# A minibinder against a bacterial propanediol utilization protein

The starting design was a 94-residue minibinder that lay strand to strand against a bacterial propanediol utilization protein. Nothing was measured in the laboratory: every structure and every effect was a computed prediction.

Target sequence: MANALTIRIETTGVVRSGNSKAGNEYHMCEAFGHLPGIPYPQRFEYYAAKQNEILPAGHYECDITCRVKDDRLWFEVDPRQARRVASPAAAKAPVQAAS

Starting binder: GEVVAPYTVNIYEYKDDDTIIVTYEIYDALNDEIDRYTETDSSIEDIKTQLWDKYEAEYPGYLVYALEIPPVKFEDEDYDYIQNQVVYFIIVRQ

Computed backbone of the complex, before any changes:
């Protein structure tokens, strides 16, 4: 069967942004990784250099890649390569507070 | 195997001429900061190796995994560079 090494990520749309002293903008974007066997989502931030690299709030799936370094197997996840997915819990329309 | 601990590590490396300073924060499974350190003459790669060694020693007979978010380097006028990386360390009992 095909190797299903993937991780689910939820993004919140919460971003902390700024400019370096040289005037280059940066964006640190909040996300939560759903690690296998860990029931509580693990918070992290990923970097986006431009606004269009900021993932809208939602559910995403990322491929996990691996490499060998110093006789250890390191896994990698790049949220900027994530694909948007529908969560099973979100299959019905979201409840809107203003409706 | 059951997972007994994740640790999220947020590492910053600052280079200023011949000086390198690394700071890192460690978060537990509830996303609470439980440790914070600063080291001189180190690197993100050194910290990752040190922490893997530490967790293997603290959890004998367990399996340690690392899952990395790609590092990012910032250009800055006050530093030659600032580099950041987030790494998860996951501890699994057989």
């Amino acid at each position: 069967m095909a190797n299903a090494l993937t991780i689910r990520i939820e993004t919140t749309g919460v971003v902390r942004s700024g400019n370096s002293k040289a005037g280059n903008e940066y964006h640190m974007c909040e996300a939560f990784g759903h690690l296998p066997g860990i029931p509580y989502p693990q918070r992290f931030e990923y970097y986006a250099a431009k606004q269009n690299e900021i993932l809208p709030a939602g559910h995403y799936e990322c491929d996990i890649t691996c490499r060998v370094k110093d006789d250890r197997l390191w896994f990698e996840v790049d949220p900027r390569q994530a694909r948007r997915v529908a969560s099973p819990a979100a299959a019905k329309a979201p409840v809107q507070a203003a409706s | 195997g059951e997972v007994v601990a994740p640790y999220t590590v947020n590492i910053y490396e600052y280079k200023d001429d011949d000086t390198i300073i690394v700071t890192y924060e460690i978060y537990d499974a509830l996303n609470d900061e439980i440790d914070r350190y600063t080291e001189t003459d180190s690197s993100i790669e050194d910290i990752k190796t040190q922490l893997w060694d530490k967790y293997e020693a603290e959890y004998p007979g367990y399996l340690v995994y690392a899952l990395e978010i790609p590092p990012v380097k910032f250009e800055d006028e006050d530093y030659d560079y600032i580099q950041n990386q987030v790494v998860y360390f996951i501890i699994v009992r057989q």

The binder's fourth strand paired with the target through backbone hydrogen bonds from A66 and E68 to target F75 and V77. Beside it, the binder's helix faced target W74 and the basic residues R67, K69 and R72. Binder V3, P6, N31, Y88 and I90 covered the target stretch from L35 to F44, while binder V72 and F74 rested on target Y47.

Each variant was compared with its parent, the best design up to that point, and all changes were in the binder.

## The outer strands, loops and helix

With F74M and N84M, predicted affinity was essentially unchanged. Methionine took over the phenylalanine's contact with target Y47, and M84 settled against target M28, which the asparagine had only grazed. Binder I90 lost contact with target L35, so gains and losses in packing may have balanced. The parent was retained.

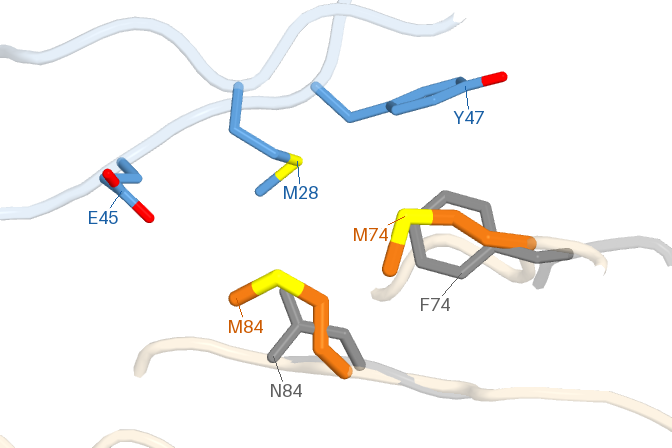
F74M and N84M with target M28, E45 and Y47, showing old side chains in gray, new ones in orange and target residues in blue. In every panel, a dashed line is a polar contact in that particular model; only those that persist from model to model count as bonds in the text.

The variant carrying N31Q and E75H was predicted to bind more weakly. N31 had hydrogen-bonded to the backbone of target P41 and R43, whereas the longer glutamine found no stable contact. Binder Y88 also lost its hydrogen bond to the target Q42 backbone. Position 75 stayed peripheral, making the loss of asparagine's fit the likelier cause, though the changes were not separated.

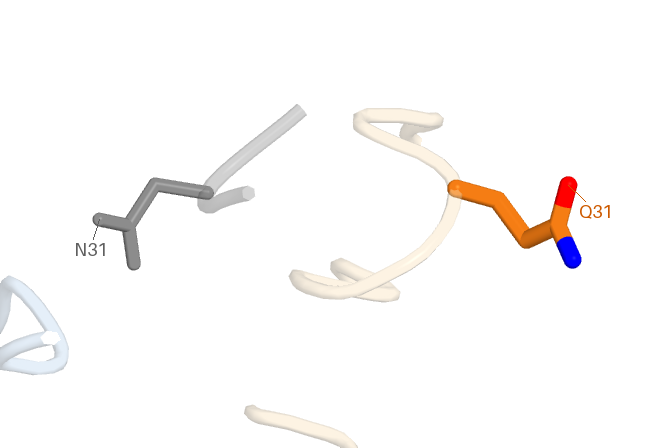
N31Q, with the old binder overlaid on the new pose and no target residue near enough to draw.

K48E alone lowered predicted affinity. The lysine had sat close to target R67 and K69, and glutamate removed that like-charge pairing while staying against target W74. It formed no salt bridge, however, and the contacts did not explain the decline.

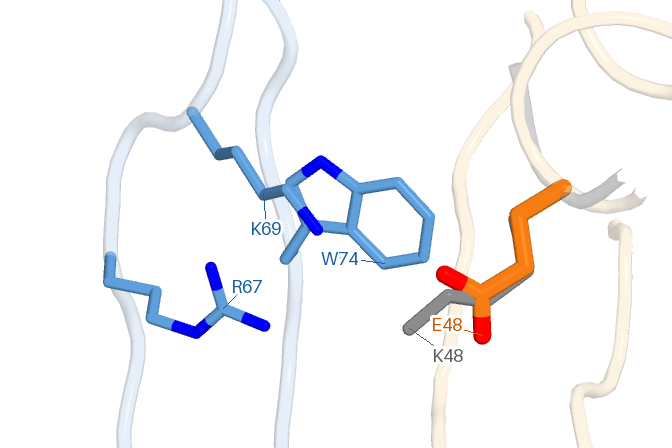
K48E with target R67, K69 and W74.

Together, V3M, E75N and I90Y were predicted to be deleterious. M3 kept the valine's contacts with target G37 and I38, N75 remained at the rim, and Y90 reached target I38 as well as L35. The larger side chains may have fitted this target loop less well, but no lost contact accounted for the result.

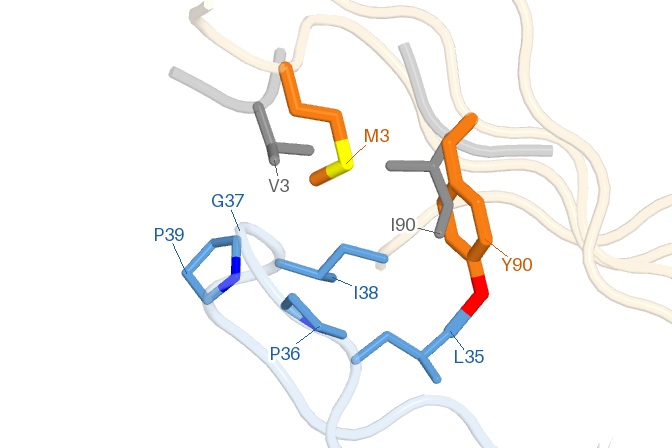
V3M and I90Y beside the target loop from L35 to P39.

W52R with N84Q gave higher predicted affinity, and this variant became the parent. Arginine lay against target R72 and W74 as tryptophan had, and added a hydrogen bond to the target L73 backbone. Its long chain and flat charged end suit an aromatic neighbor, which with the new bond may have offset repulsion from target R72. Q84 only brushed target E45, but its share of the gain was unresolved.

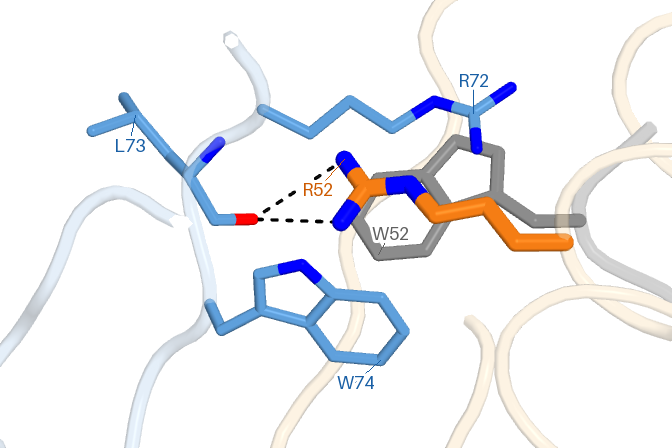
W52R with target R72, L73 and W74.

## The Y40 loop, basic patch and L35 surface of the target

L30A was predicted to be beneficial and was carried forward. Leucine had scarcely reached target Y40, and alanine made no lasting contact. The gains lay elsewhere: binder N10 and Y12 formed hydrogen bonds to target E45, and binder F74 met target Y26. A smaller loop residue may have let neighboring surfaces settle together.

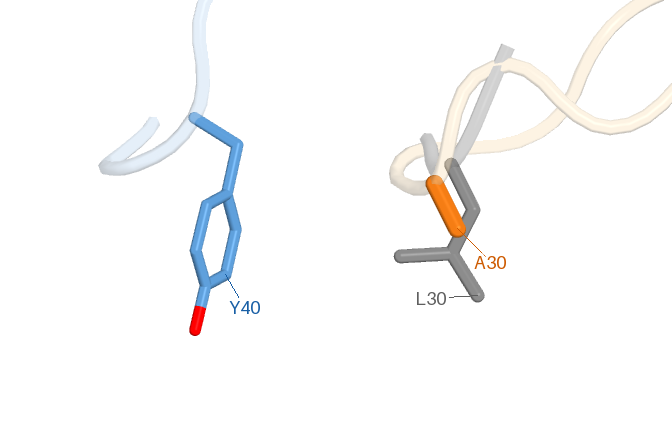
L30A near target Y40.

Predicted binding was much weaker with A30E and T49D. E30 lay against target Y40, and D49 formed a salt bridge with target K69, where threonine had only skimmed target R72. Despite these additions, the contacts with target E45 and Y26 that had accompanied L30A disappeared, suggesting a cost to the fit elsewhere.

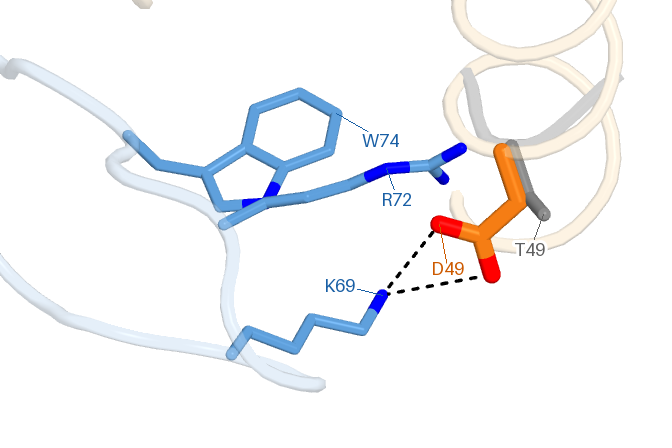
T49D with target K69, R72 and W74.

Y88F by itself sharply lowered predicted affinity. Tyrosine had rested on target L35 and Q42 and hydrogen-bonded to the Q42 backbone. Phenylalanine, which lacks the hydroxyl, met target W74 instead, while binder N10 and Y12 lost their hydrogen bonds to the target. In this parent, the hydroxyl apparently helped hold the ring in place.

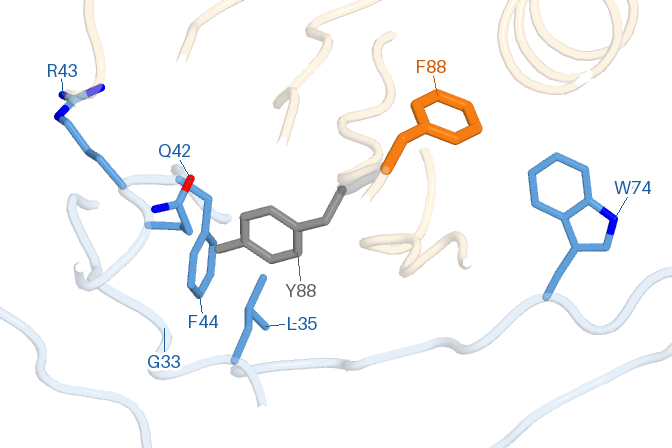
Y88F with target L35, Q42, F44 and W74.

The combination of I20V, A30E and T49D was predicted to be strongly deleterious. Position 20 had no stable target contact before or after, and E30 hardly reached target Y40. D49 again paired with target K69 but also approached the acidic D70. Binder N10, Y12 and Q84 lost their hydrogen bonds to target E45, which may have outweighed the salt bridge.

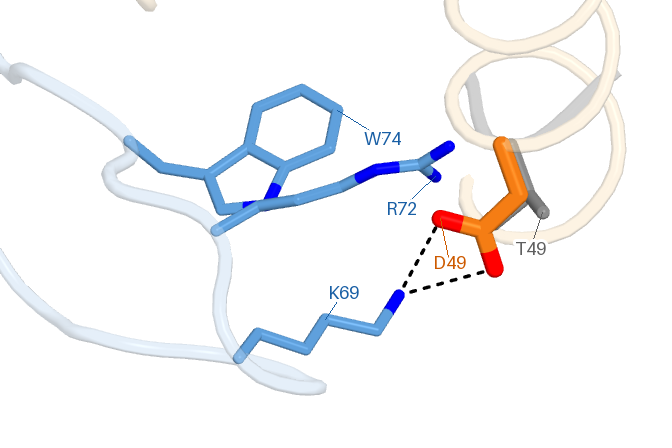
T49D beside target K69, R72 and W74.

A variant with A30E, R36E and Y88F was predicted to bind far more weakly. Neither position 30 nor 36 engaged the target in either form. F88 again left target L35 and Q42 for W74, and the hydrogen bonds from binder N10 and Y12 vanished. The resemblance to Y88F alone suggested the same disturbance, uncompensated by new contacts from binder Q85 to target F44 and E45.

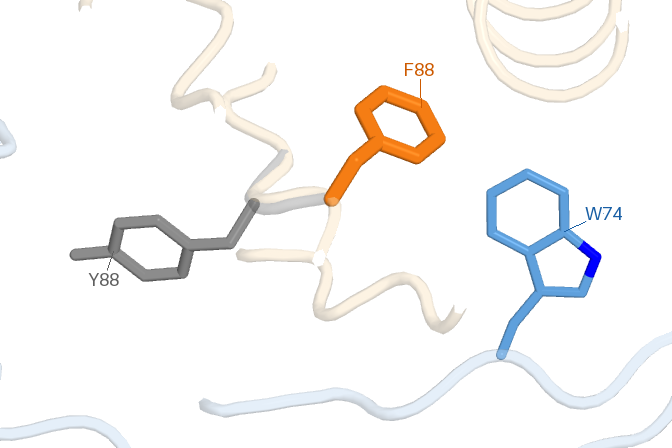
Y88F near target W74, with the old binder overlaid on the new pose.

D28K, R52K and V72A together gave far lower predicted affinity. In the parent, D28 had grazed target Q42, R52 had bonded to the target L73 backbone, and V72 had touched target Y47. The variant could not be placed reliably on the target, so its contacts were unknown and no single change could be blamed.

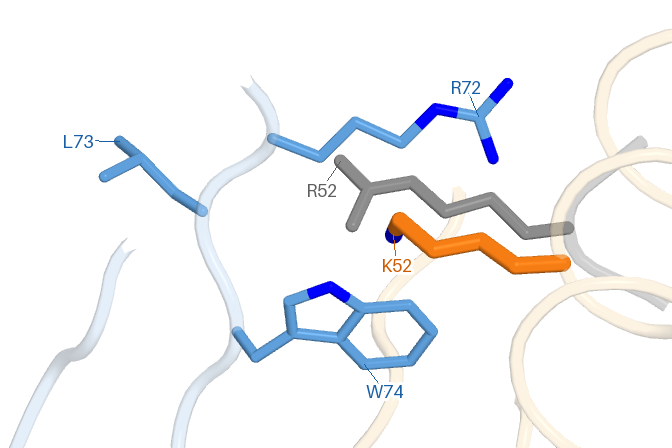
R52K with target R72, L73 and W74.

On its own, A30E weakened predicted binding. Glutamate made only glancing contact with target Y40, and binder N10 and Y12 lost their bonds to target E45. Alanine had now outperformed both a larger nonpolar residue and a larger charged one, consistent with a preference for small size.

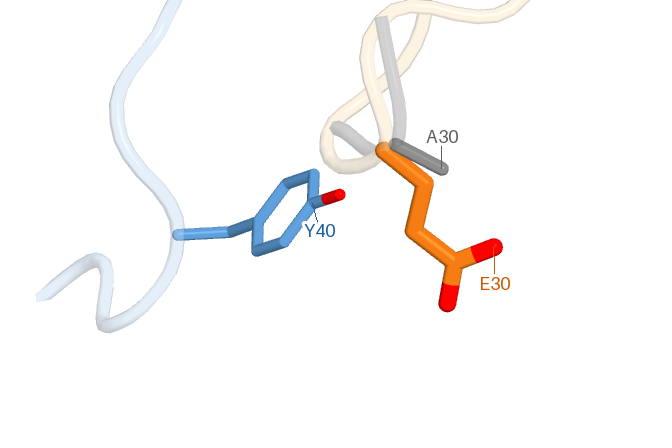
A30E near target Y40.

T49D alone was predicted to be strongly deleterious. Aspartate again gained the salt bridge to target K69 while sitting near the like charge of target D70. Binder N10 lost its hydrogen bond to target E45, and binder Y12 lost those to target E45 and R16. The damage thus seemed to extend well beyond the helix.

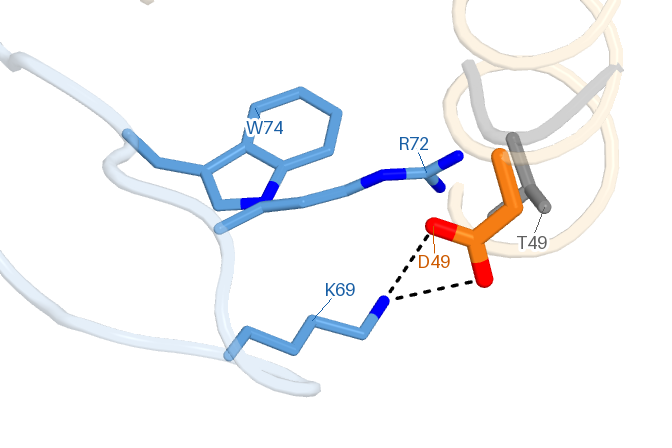
T49D near target K69, R72 and W74.

The variant combining T49D, Q85N and Y88F was predicted to bind more tightly and became the parent. D49 had the same charged neighbors as in the single variant, and position 85 had no persistent contact as either residue. This time F88 stayed on target L35 and Q42 and reached F44, while binder Y12 kept its bond to target R16, although the N10 and Y12 bonds to target E45 were lost.

T49D and Y88F had each been very unfavorable alone, so the predicted effects were not additive. The shorter N85 may have helped its strand seat F88, but Q85N was never tested separately, and the contacts did not fully explain the reversal.

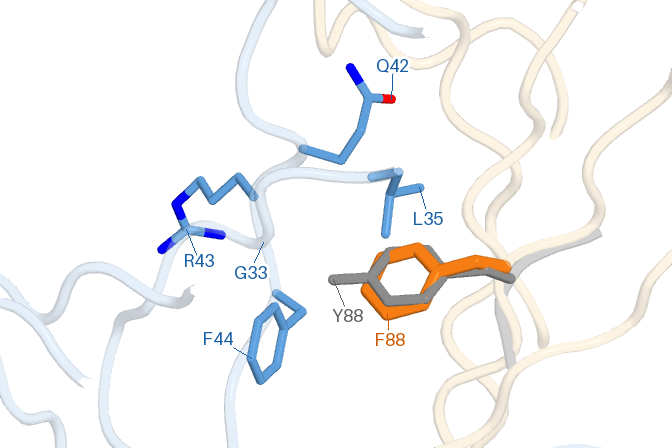
Y88F with target L35, Q42, R43 and F44.

## The paired strand and its flanks

With E56Y and F74H, predicted affinity was much lower. Tyrosine gave up the glutamate's salt bridge to target R72 and found no other partner. The smaller, more polar histidine kept target Y47 but lost Y26 and M28, which phenylalanine had also covered. Either loss could have contributed.

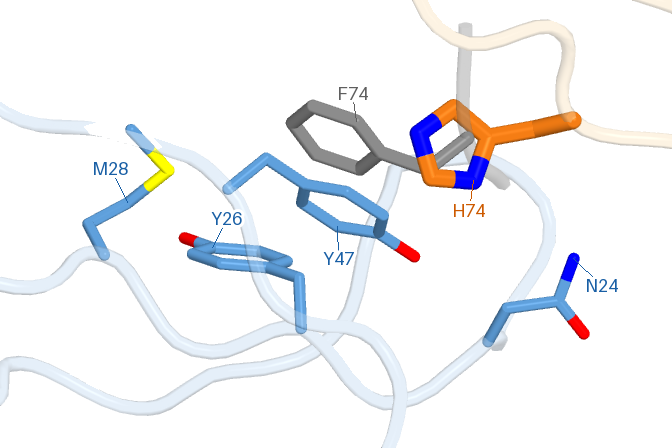
F74H with target N24, Y26, M28 and Y47.

L67F, E75K and Q84E made predicted binding far weaker. F67 retained target I64 and F75 but exchanged E76 and V77 for P36, suggesting that the ring fitted the paired strands less well than leucine. K75 lost the glutamate's contact with target S20. E84 lost the glutamine's packing on target M28 and its bond to the target E45 backbone, perhaps because a carboxylate cannot donate a hydrogen bond. The individual costs were unresolved.

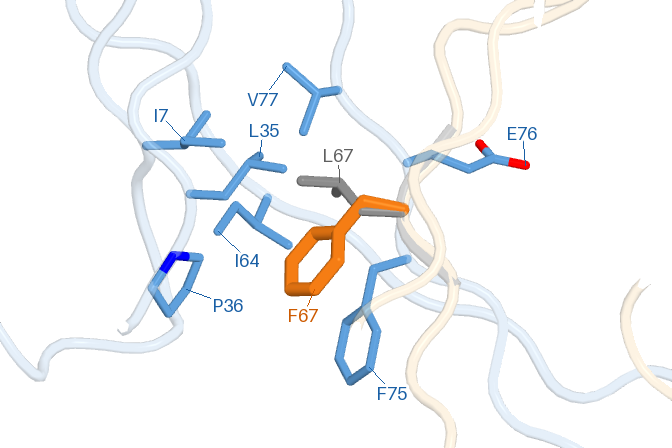
L67F with target P36, I64, F75, E76 and V77.

P6Q, V72M and V87Y were together predicted to be strongly deleterious. Q6 kept the proline's neighbors and added target L35 and a hydrogen bond to Q42. M72 extended beyond target Y47 to R80, and Y87 lay against target W74, which valine had only grazed. Binder N31, however, no longer nestled against target Q42 and R43, so the added bulk may have disturbed the existing fit.

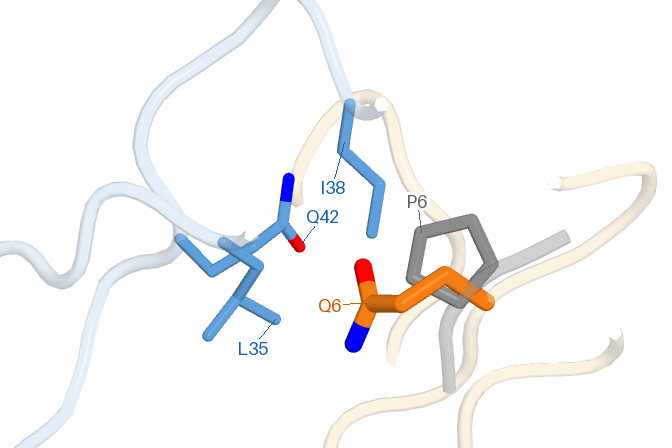
P6Q with target L35, I38 and Q42.

## The interface as a whole

The best design carried L30A, T49D, W52R, Q85N, N84Q and Y88F. Its predicted affinity was much higher than that of the starting design, and its interface was modelled with confidence.

Final binder: GEVVAPYTVNIYEYKDDDTIIVTYEIYDAANDEIDRYTETDSSIEDIKDQLRDKYEAEYPGYLVYALEIPPVKFEDEDYDYIQQNVVFFIIVRQ

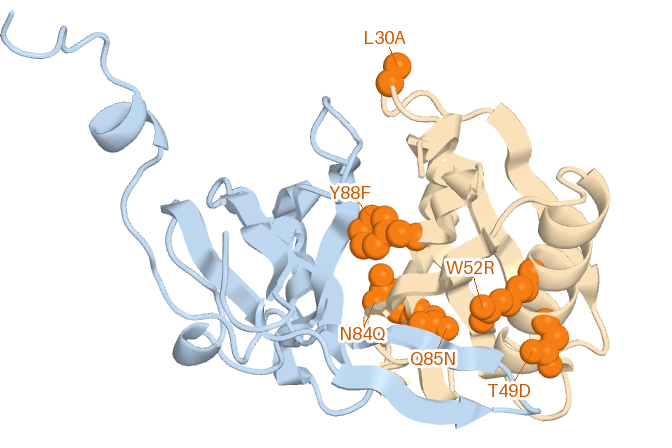
The final complex, with the target in pale blue, the binder in pale orange and side chains that differ from the start as orange spheres.

The predictions favored a binder that paired A66 and E68 with the target's F75–V77 strand and surrounded that pairing with nonpolar contacts: L67 on target I64 and V77, V72 and F74 on target Y47, and an aromatic ring at 88 on target L35 and Q42. On the helix, they favored lysine over glutamate at 48, and the best design had R52 against target W74 and acidic residues at 53 and 56 facing target R72. Elsewhere, the preferred binder had a small residue at 30, amides at 31 and 84 bonded to the target backbone, and Y12 bonded to target R16. Many of these preferences rested on grouped changes or retained contacts.

The predictions disfavored glutamate at binder position 30 and the combinations that added bulk at 3 and 90, at 67, or at 6, 72 and 87. D49 and F88 were favored only together and alongside N85. On this target, a new salt bridge or a larger side chain did not by itself signal stronger predicted binding.